The target is an ArsR-type helix-turn-helix domain protein from Sphingomonas, a member of a family of bacterial transcriptional regulators. The site is a largely hydrophobic face built from helices near the two ends of the chain, with loops at its edges.

Target sequence: MELDRAVVAFAALAQATRLRTLQLLVGHDGREVRASDIAAALEVPSNTMSTHLAILNRAGLVKSVRNGREVLYSADPKAVHDLLGFAGETILPSDKRLKTRQ

Starting binder, a 77-residue miniprotein: SAAAEAKIAMIKVLKELIKPLAKKAKKEEEEGEEGVNAFGISKSEAIEFLERLIDFFKDRDEETYKELEEIKKEIEQ

The predicted pose of the binder on its target:
Amino acid sequence: MELDRAVVAFAALAQATRLRTLQLLVGHDGREVRASDIAAALEVPSNTMSTHLAILNRAGLVKSVRNGREVLYSADPKAVHDLLGFAGETILPSDKRLKTRQ
Amino acid sequence: SAAAEAKIAMIKVLKELIKPLAKKAKKEEEEGEEGVNAFGISKSEAIEFLERLIDFFKDRDEETYKELEEIKKEIEQ
């Protein structure tokens, strides 16, 4: 993951509702969840939730699929995996021994 | 500095994301389910990531450090 993508991702997650949304979706292990169910679980009004989900989608952190009149969301597996990889390479202090292990 | 504060904020986001990922990785190993979890993270990878977060927080945020240690212990059981 390039730095520019990581900055966009972290900026999108620098808001409590959006962070809790991604946590919820990660906990569903990539399964799709209705936007209305996310809003209910987080106790957030539907219009506010739709705005947050759009921001997360634009940042590439979640995927959306239209199913009739409903929109279903899931955590983007590659985006989440790449963000952890970026964090491990660039953000977290590293033990130099870990690099030689590869 | 502002760069150091941004790094800490990013790491705090990461700790909230690793929690559900680590629990899913443990559950899938215990159940013997086929396939990798949706995020491609094994139990051993989650533990390694938790250890790095623990090292980061142990001199910075005692409550977070203890929380992460508990999660690691649960996963190792």
């Amino acid at each position: 993951m390039e730095l520019d993508r990581a900055v966009v991702a972290f900026a999108a997650l620098a808001q409590a509702t959006r962070l809790r949304t991604l946590q919820l979706l990660v906990g569903h292990d990539g399964r799709e969840v209705r936007a209305s169910d996310i809003a209910a679980a987080l106790e957030v009004p539907s219009n506010t939730m739709s705005t947050h989900l759009a921001i997360l989608n634009r940042a590439g952190l979640v995927k959306s699929v239209r199913n009739g009149r409903e929109v279903l969301y899931s955590a983007d597996p590659k985006a989440v995996h790449d963000l952890l990889g970026f964090a491990g390479e660039t953000i977290l202090p590293s033990d130099k021994r870990l690099k030689t292990r590869q | 500095s502002a760069a150091a504060e941004a790094k800490i904020a990013m790491i705090k986001v990461l700790k909230e994301l690793i929690k559900p990922l680590a629990k899913k990785a443990k559950k899938e190993e215990e159940e013997g389910e086929e396939g990798v979890n949706a995020f491609g993270i094994s139990k051993s990878e989650a533990i390694e990531f938790l250890e790095r977060l623990i090292d980061f927080f142990k001199d910075r945020d005692e409550e977070t450090y203890k929380e992460l240690e508990e999660i690691k212990k649960e996963i190792e059981q």

All structures and binding outcomes here come from computation, and none from measurement.

The binder lays its first helix along target Phe10, Leu19, Val26 and Ile91. The following loop reaches target Asp29 and Pro77, and the second helix covers target Leu92. Every mutation is in the binder and is made on the current lead, initially the starting design.

Modelling places Val13→Ile above the current lead. This first-helix valine touches target Phe10 and Leu13; isoleucine keeps both and also reaches target Leu19. The extra carbon probably fills out the hydrophobic patch, and the mutant becomes the lead.

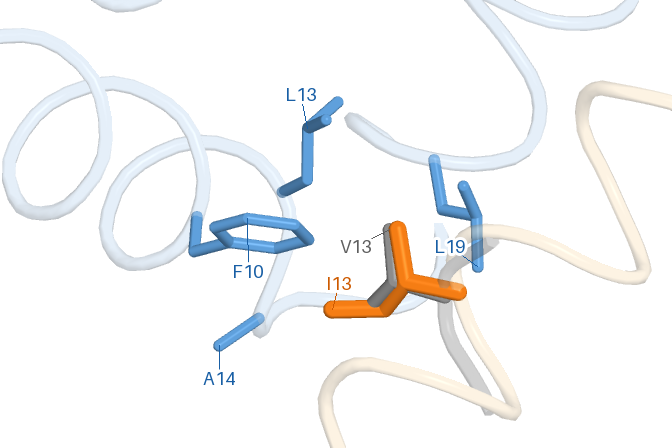
Val13→Ile beside target Phe10, Leu13 and Leu19, with the old side chain gray, the new one orange and target residues blue. Here and below, any dashes link polar atoms that lie close in one sampled model; only those that persist from model to model count as bonds in the text.

The sequence containing Ala38→Ser and Thr64→Ser is predicted to bind more tightly. In the loop, Ala38 rests on target Asp29 and makes a backbone hydrogen bond to it, whereas serine only grazes it. Position 64, in the third helix, has no lasting target contact either way. The contacts don't explain the gain and neither mutation is isolated, but both are carried forward.

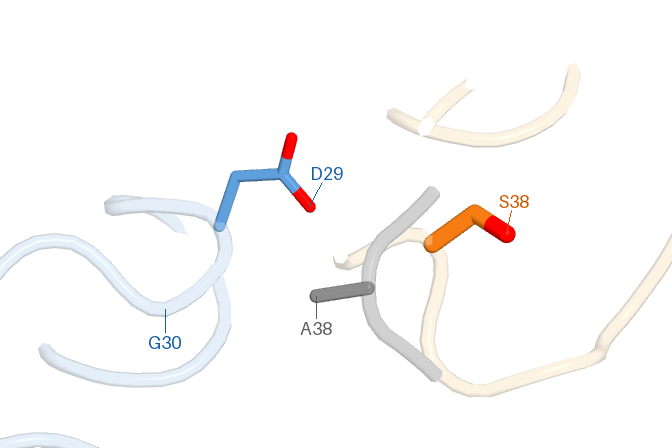
Ala38→Ser near target Asp29 and Gly30.

With Leu17→Phe and Ile41→Leu in place, predicted binding is far weaker. First-helix Leu17 sits against target Leu19 and Leu22; the ring keeps Leu22 but trades Leu19 for target Val80 and Leu84. Loop residue 41 nearly lets go of Leu84, and binder Ile13 loses Leu19. The ring may be too bulky, though either mutation could be responsible.

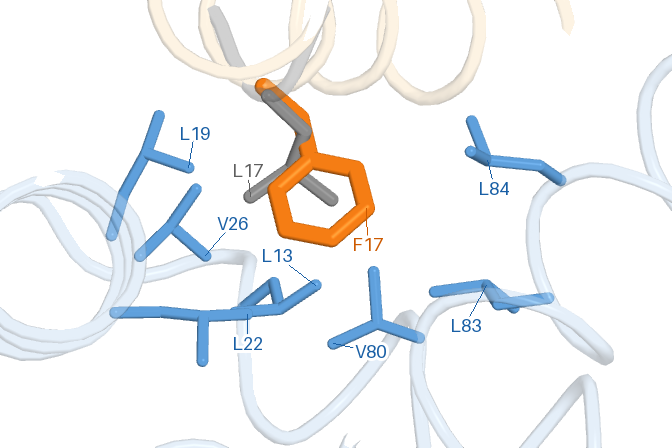
Leu17→Phe among target Leu19, Leu22, Val80 and Leu84.

Introducing Asn37→Glu lowers the computed affinity. The loop asparagine has no regular partner, while glutamate brushes target Asp29, and binder Ile41 slips off target Leu84. Bringing two carboxylates together plausibly disturbs the loop.

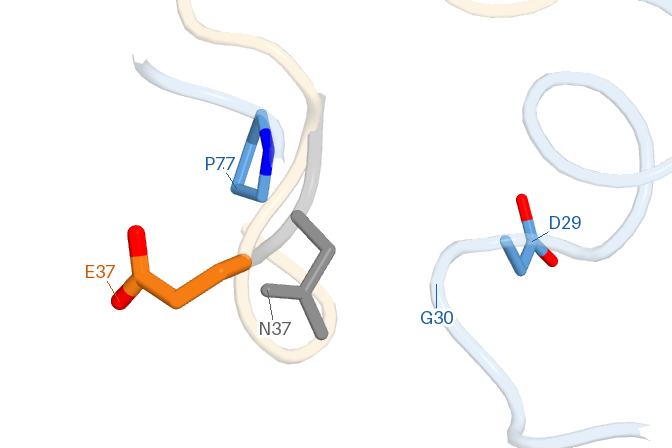
Asn37→Glu near target Asp29, Gly30 and Pro77.

Given Glu28→Leu and Phe39→Trp, the target is expected to find the binder a looser partner. Leucine removes a like-charge pairing between the first helix and target Asp29 but makes no contact of its own. In the loop, tryptophan touches the same target residues as phenylalanine: Val26, Ala75, Pro77 and Val80. Binder Ile41 again loses target Leu84, so the larger ring may shift the loop, although the two mutations can't be separated.

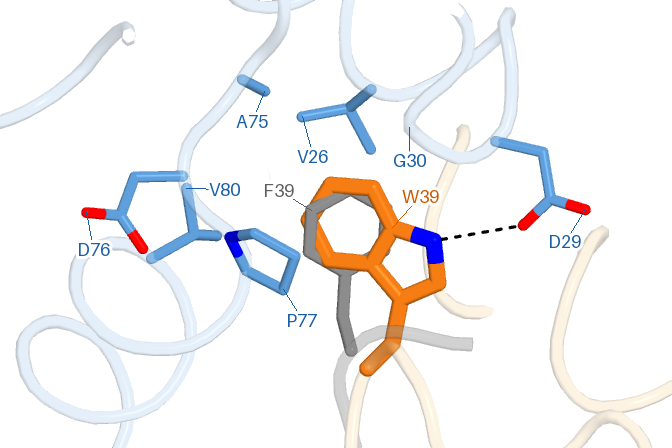
Phe39→Trp against target Val26, Ala75, Pro77 and Val80.

The predicted effect of Asp55→Glu is essentially nil. The second-helix aspartate touches target Lys99, and glutamate has no persistent contact, which suggests that this peripheral pairing is worth little. The lead stays as it is.

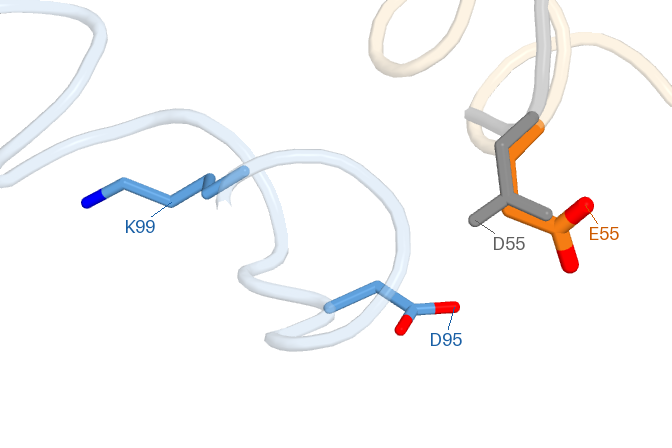
Asp55→Glu near target Asp95 and Lys99.

Leu17→Arg falls far below the current lead in the predictions. Leucine nestles against target Leu19 and Leu22, but the arginine mutant cannot be placed reliably on the target, so there are no new contacts to read. The likely problem is a charge that this hydrophobic surface cannot compensate.

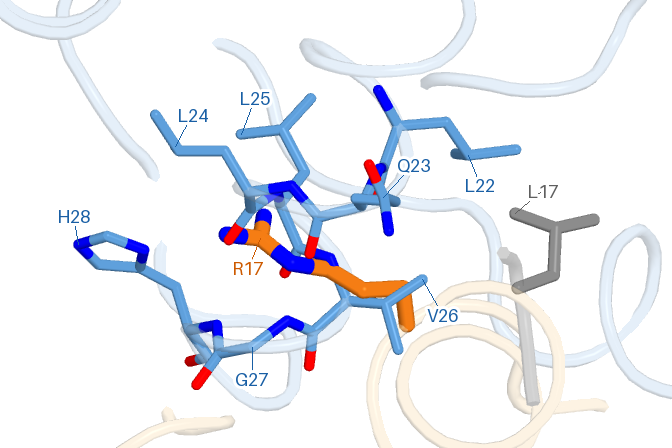
Leu17→Arg, laid onto the earlier design's pose, near target Leu22, Gln23 and Val26.

The Arg52→Lys mutant is modelled as binding about as tightly as the lead. From the second helix, arginine hydrogen-bonds to the backbone of target Gly88 and Pro93 and leans on target Leu92. Lysine keeps the Gly88 bond and the Leu92 contact, while binder Phe56 leaves Pro93. A long basic side chain with one such bond seems sufficient, but arginine is retained.

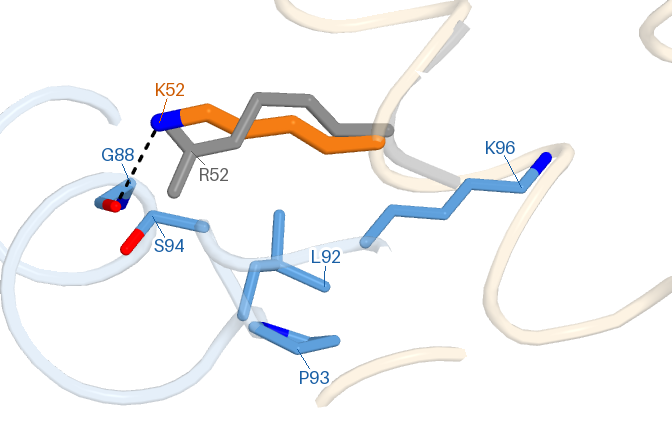
Arg52→Lys beside target Gly88, Leu92 and Pro93.

With Phe39→Met and Phe49→Met together, binding is predicted to be weaker. Met39 keeps target Val26 and Pro77 but gives up Ala75 and Val80. On the second helix, Met49 keeps target Leu92 but loses Leu84, as does binder Ile41. Binder Ser38 gains a hydrogen bond to the backbone of target Asp29, yet flexible chains apparently cover less than the two rings did. Which replacement costs more is unresolved.

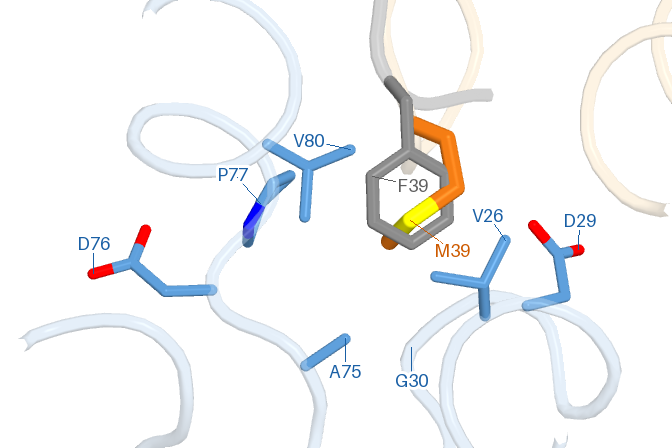
Phe39→Met beside target Val26, Ala75, Pro77 and Val80.

Introducing Leu21→Ile raises the predicted affinity. Both isomers contact target Val26 and Leu84 from the first helix, so the visible gains lie elsewhere: binder Leu14 reaches target Leu92, and binder Phe39 makes a backbone hydrogen bond to target His81. Moving the branch point may seat the binder a little differently. This mutant takes over as the lead.

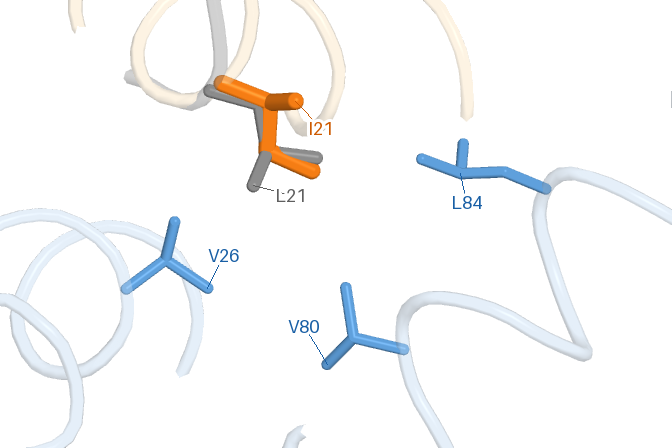
Leu21→Ile beside target Val26, Val80 and Leu84.

Engineer in Ile13→Trp and Gly40→Gln, and the binder is expected to be a much looser partner. Tryptophan keeps target Ala14 and Leu19 but loses Phe10 and Leu13, while loop position 40 only skims target His81 before and after. Binder Lys7 gains a hydrogen bond to the backbone of target Ile91, but both contacts that arrived with Ile21 disappear. The indole may overfill its patch, though losing a flexible glycine could also matter.

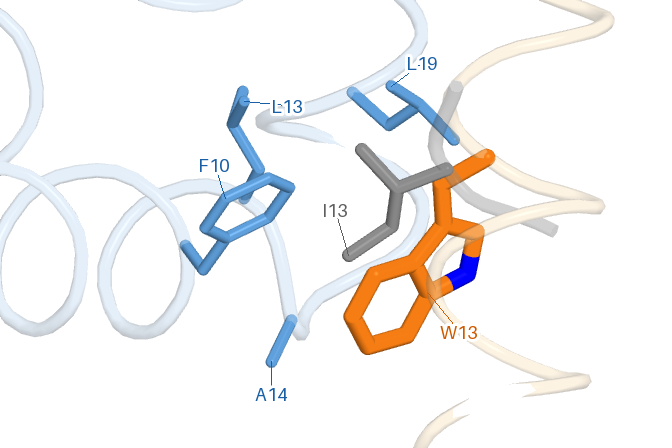
Ile13→Trp beside target Phe10, Leu13, Ala14 and Leu19.

The computed effect of Leu14→Val with Glu16→Asp is neutral. Both shorten first-helix side chains. Valine holds target Phe10 and Ala87 without reaching Leu92, and aspartate keeps the backbone hydrogen bond to target Gln23 but loses the side-chain one. New second-helix contacts, including binder Phe56 on target Leu92, may compensate. Neither mutation is kept.

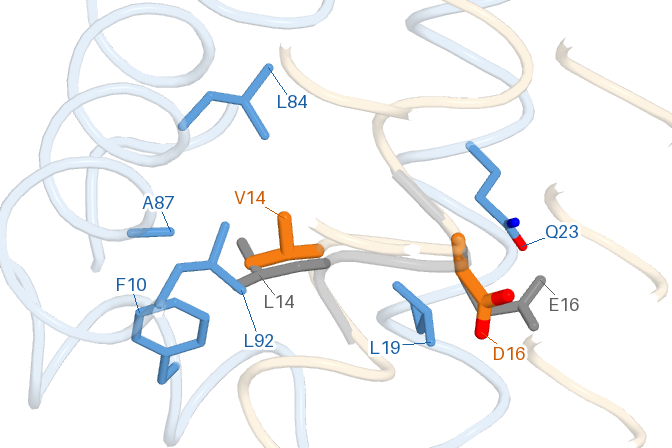
Leu14→Val and Glu16→Asp with target Phe10, Gln23, Ala87 and Leu92.

Modelling puts Phe49→Tyr below the current lead. Phenylalanine bridges target Leu84 and Leu92; tyrosine hydrogen-bonds to the Leu84 backbone but abandons Leu92, and binder Phe39 loses its bond to target His81. The new polar contact seems a poor exchange for hydrophobic packing.

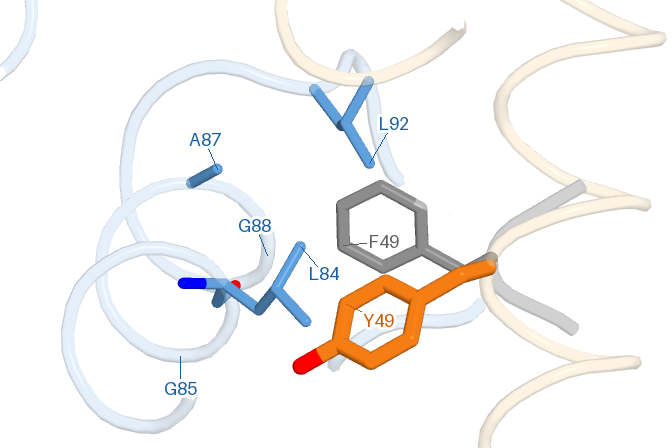
Phe49→Tyr beside target Leu84, Ala87 and Leu92.

The sequence containing Lys24→Thr and Asp55→Glu is predicted to bind much more tightly. First-helix Lys24 forms a salt bridge with target Asp29 and a hydrogen bond to the backbone of target Gly27. Threonine gives up both but still touches the two residues, and binder Ser38 now engages Asp29 through packing and hydrogen bonds involving both backbones. Position 55 stays clear of the target and was neutral alone on an earlier lead, so threonine is the likelier cause, perhaps by making room for the loop. Both mutations go forward.

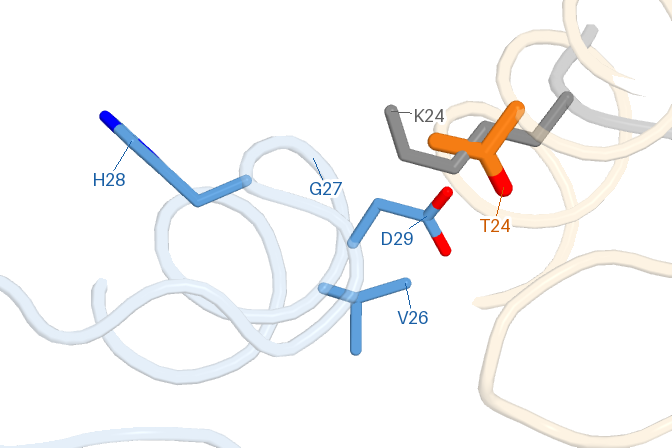
Lys24→Thr beside target Gly27 and Asp29.

With Met10→Tyr and Leu14→Met in place, predicted binding is about the same. Tyrosine takes over methionine's contacts with target Phe10 and Ile91. Met14 adds target Leu83 and Leu84 to Phe10 and Ala87, but binder Ile21 loses Leu84. This stretch of the first helix appears to accept several hydrophobic shapes, and the lead is unchanged.

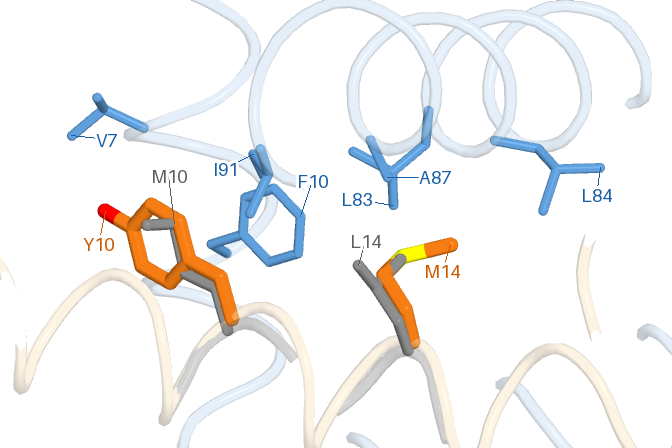
Met10→Tyr and Leu14→Met among target Phe10, Leu83, Leu84 and Ile91.

Introducing Ile11→Asn leaves the computed affinity much as it was. Isoleucine lies against target Ile91 and Leu92, which asparagine hardly reaches, while binder Ile21 picks up target Val26. Position 11 may be peripheral enough to tolerate a polar group, but isoleucine stays.

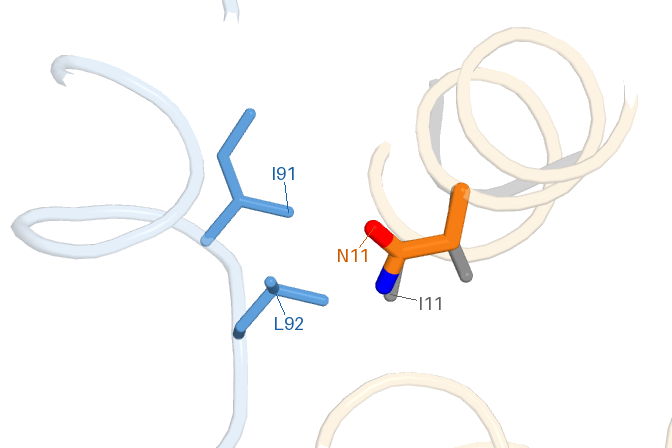
Ile11→Asn beside target Ile91 and Leu92.

With Ser38→Asp, the target is expected to find the binder an essentially unchanged partner. Aspartate loses some of serine's hydrogen bonds to target Asp29, keeps the one from its own backbone and also touches target Gly30. That backbone bond may be what matters, since even a like charge is tolerated. Serine remains in the lead.

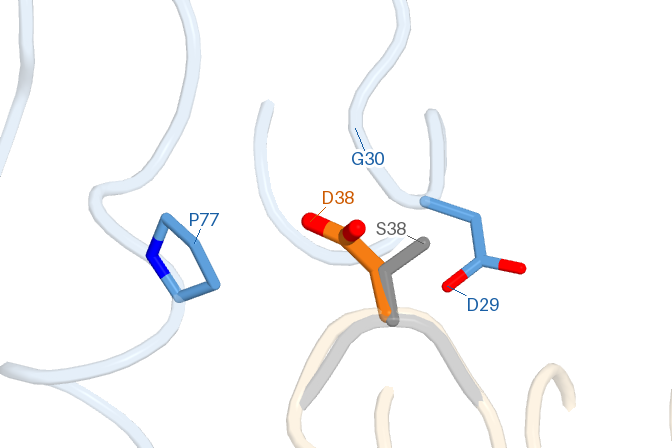
Ser38→Asp near target Asp29 and Gly30.

The predicted effect of Leu53→Lys is strongly unfavorable. This second-helix leucine packs against target Leu92, whereas lysine merely grazes target Ala87. Binder Ile11 and Phe49 lose Leu92 as well, suggesting that the charge disrupts the whole hydrophobic cluster around it.

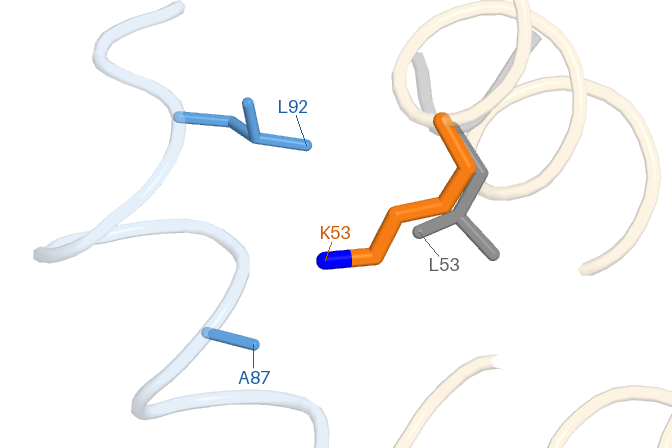
Leu53→Lys beside target Ala87 and Leu92.

Phe39→Asp with Phe49→Met lands far below the current lead in the predictions. Of the ring's target partners, Val26, Asp29, Ala75, Pro77 and Val80, aspartate keeps only Pro77, adding Lys78. Met49 loses target Ala87, and binder Ser38 loses hydrogen bonds to Asp29. The drop exceeds that of the double methionine mutant, which points to a charge at 39 unseating the loop, although the two mutants come from different leads.

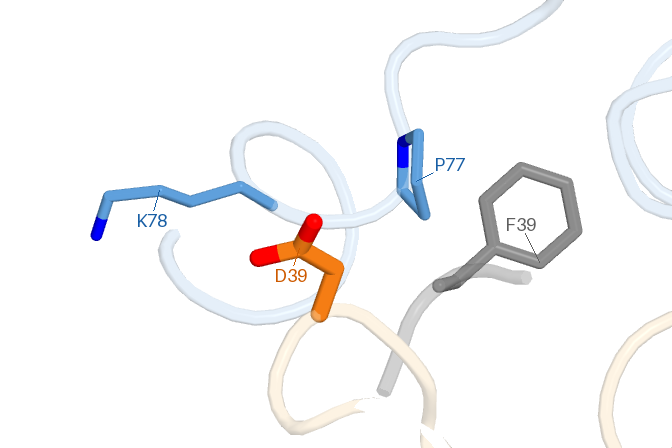
Phe39→Asp, with the old binder laid onto the new pose, near target Pro77 and Lys78.

The best design overall carries Val13→Ile, Leu21→Ile, Lys24→Thr, Ala38→Ser, Asp55→Glu and Thr64→Ser. It is predicted to bind far better than the starting design, with a confidently modelled interface.

Final sequence: SAAAEAKIAMIKILKELIKPIAKTAKKEEEEGEEGVNSFGISKSEAIEFLERLIEFFKDRDEESYKELEEIKKEIEQ

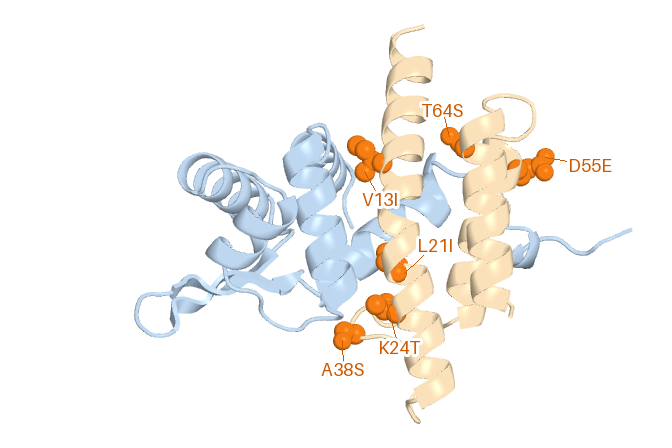
The final complex, with the target pale blue, the binder pale orange and side chains that differ from the start as orange spheres.

The predictions favor a binder that covers this target with well-fitted hydrophobic side chains. On the first helix, that means isoleucine at 13 against target Phe10, Leu13 and Leu19, leucine at 17 against target Leu22, and isoleucine at 21 against target Val80 and Leu84. Phenylalanine suits 39, on target Val26 and Pro77, while Phe49 and Leu53 enclose target Leu92. Around target Asp29, the favored arrangement is a short threonine at 24 with the loop hydrogen-bonding through residue 38. Either arginine or lysine serves at 52, and positions 10, 11, 14, 16 and 55 show some latitude.

The predictions disfavor a charge at 17 or 53, glutamate at 37 and a ring hydroxyl at 49. On the weaker evidence of paired mutations, they also argue against large aromatics at 13 or 17 and against replacing Phe39, especially with an acid.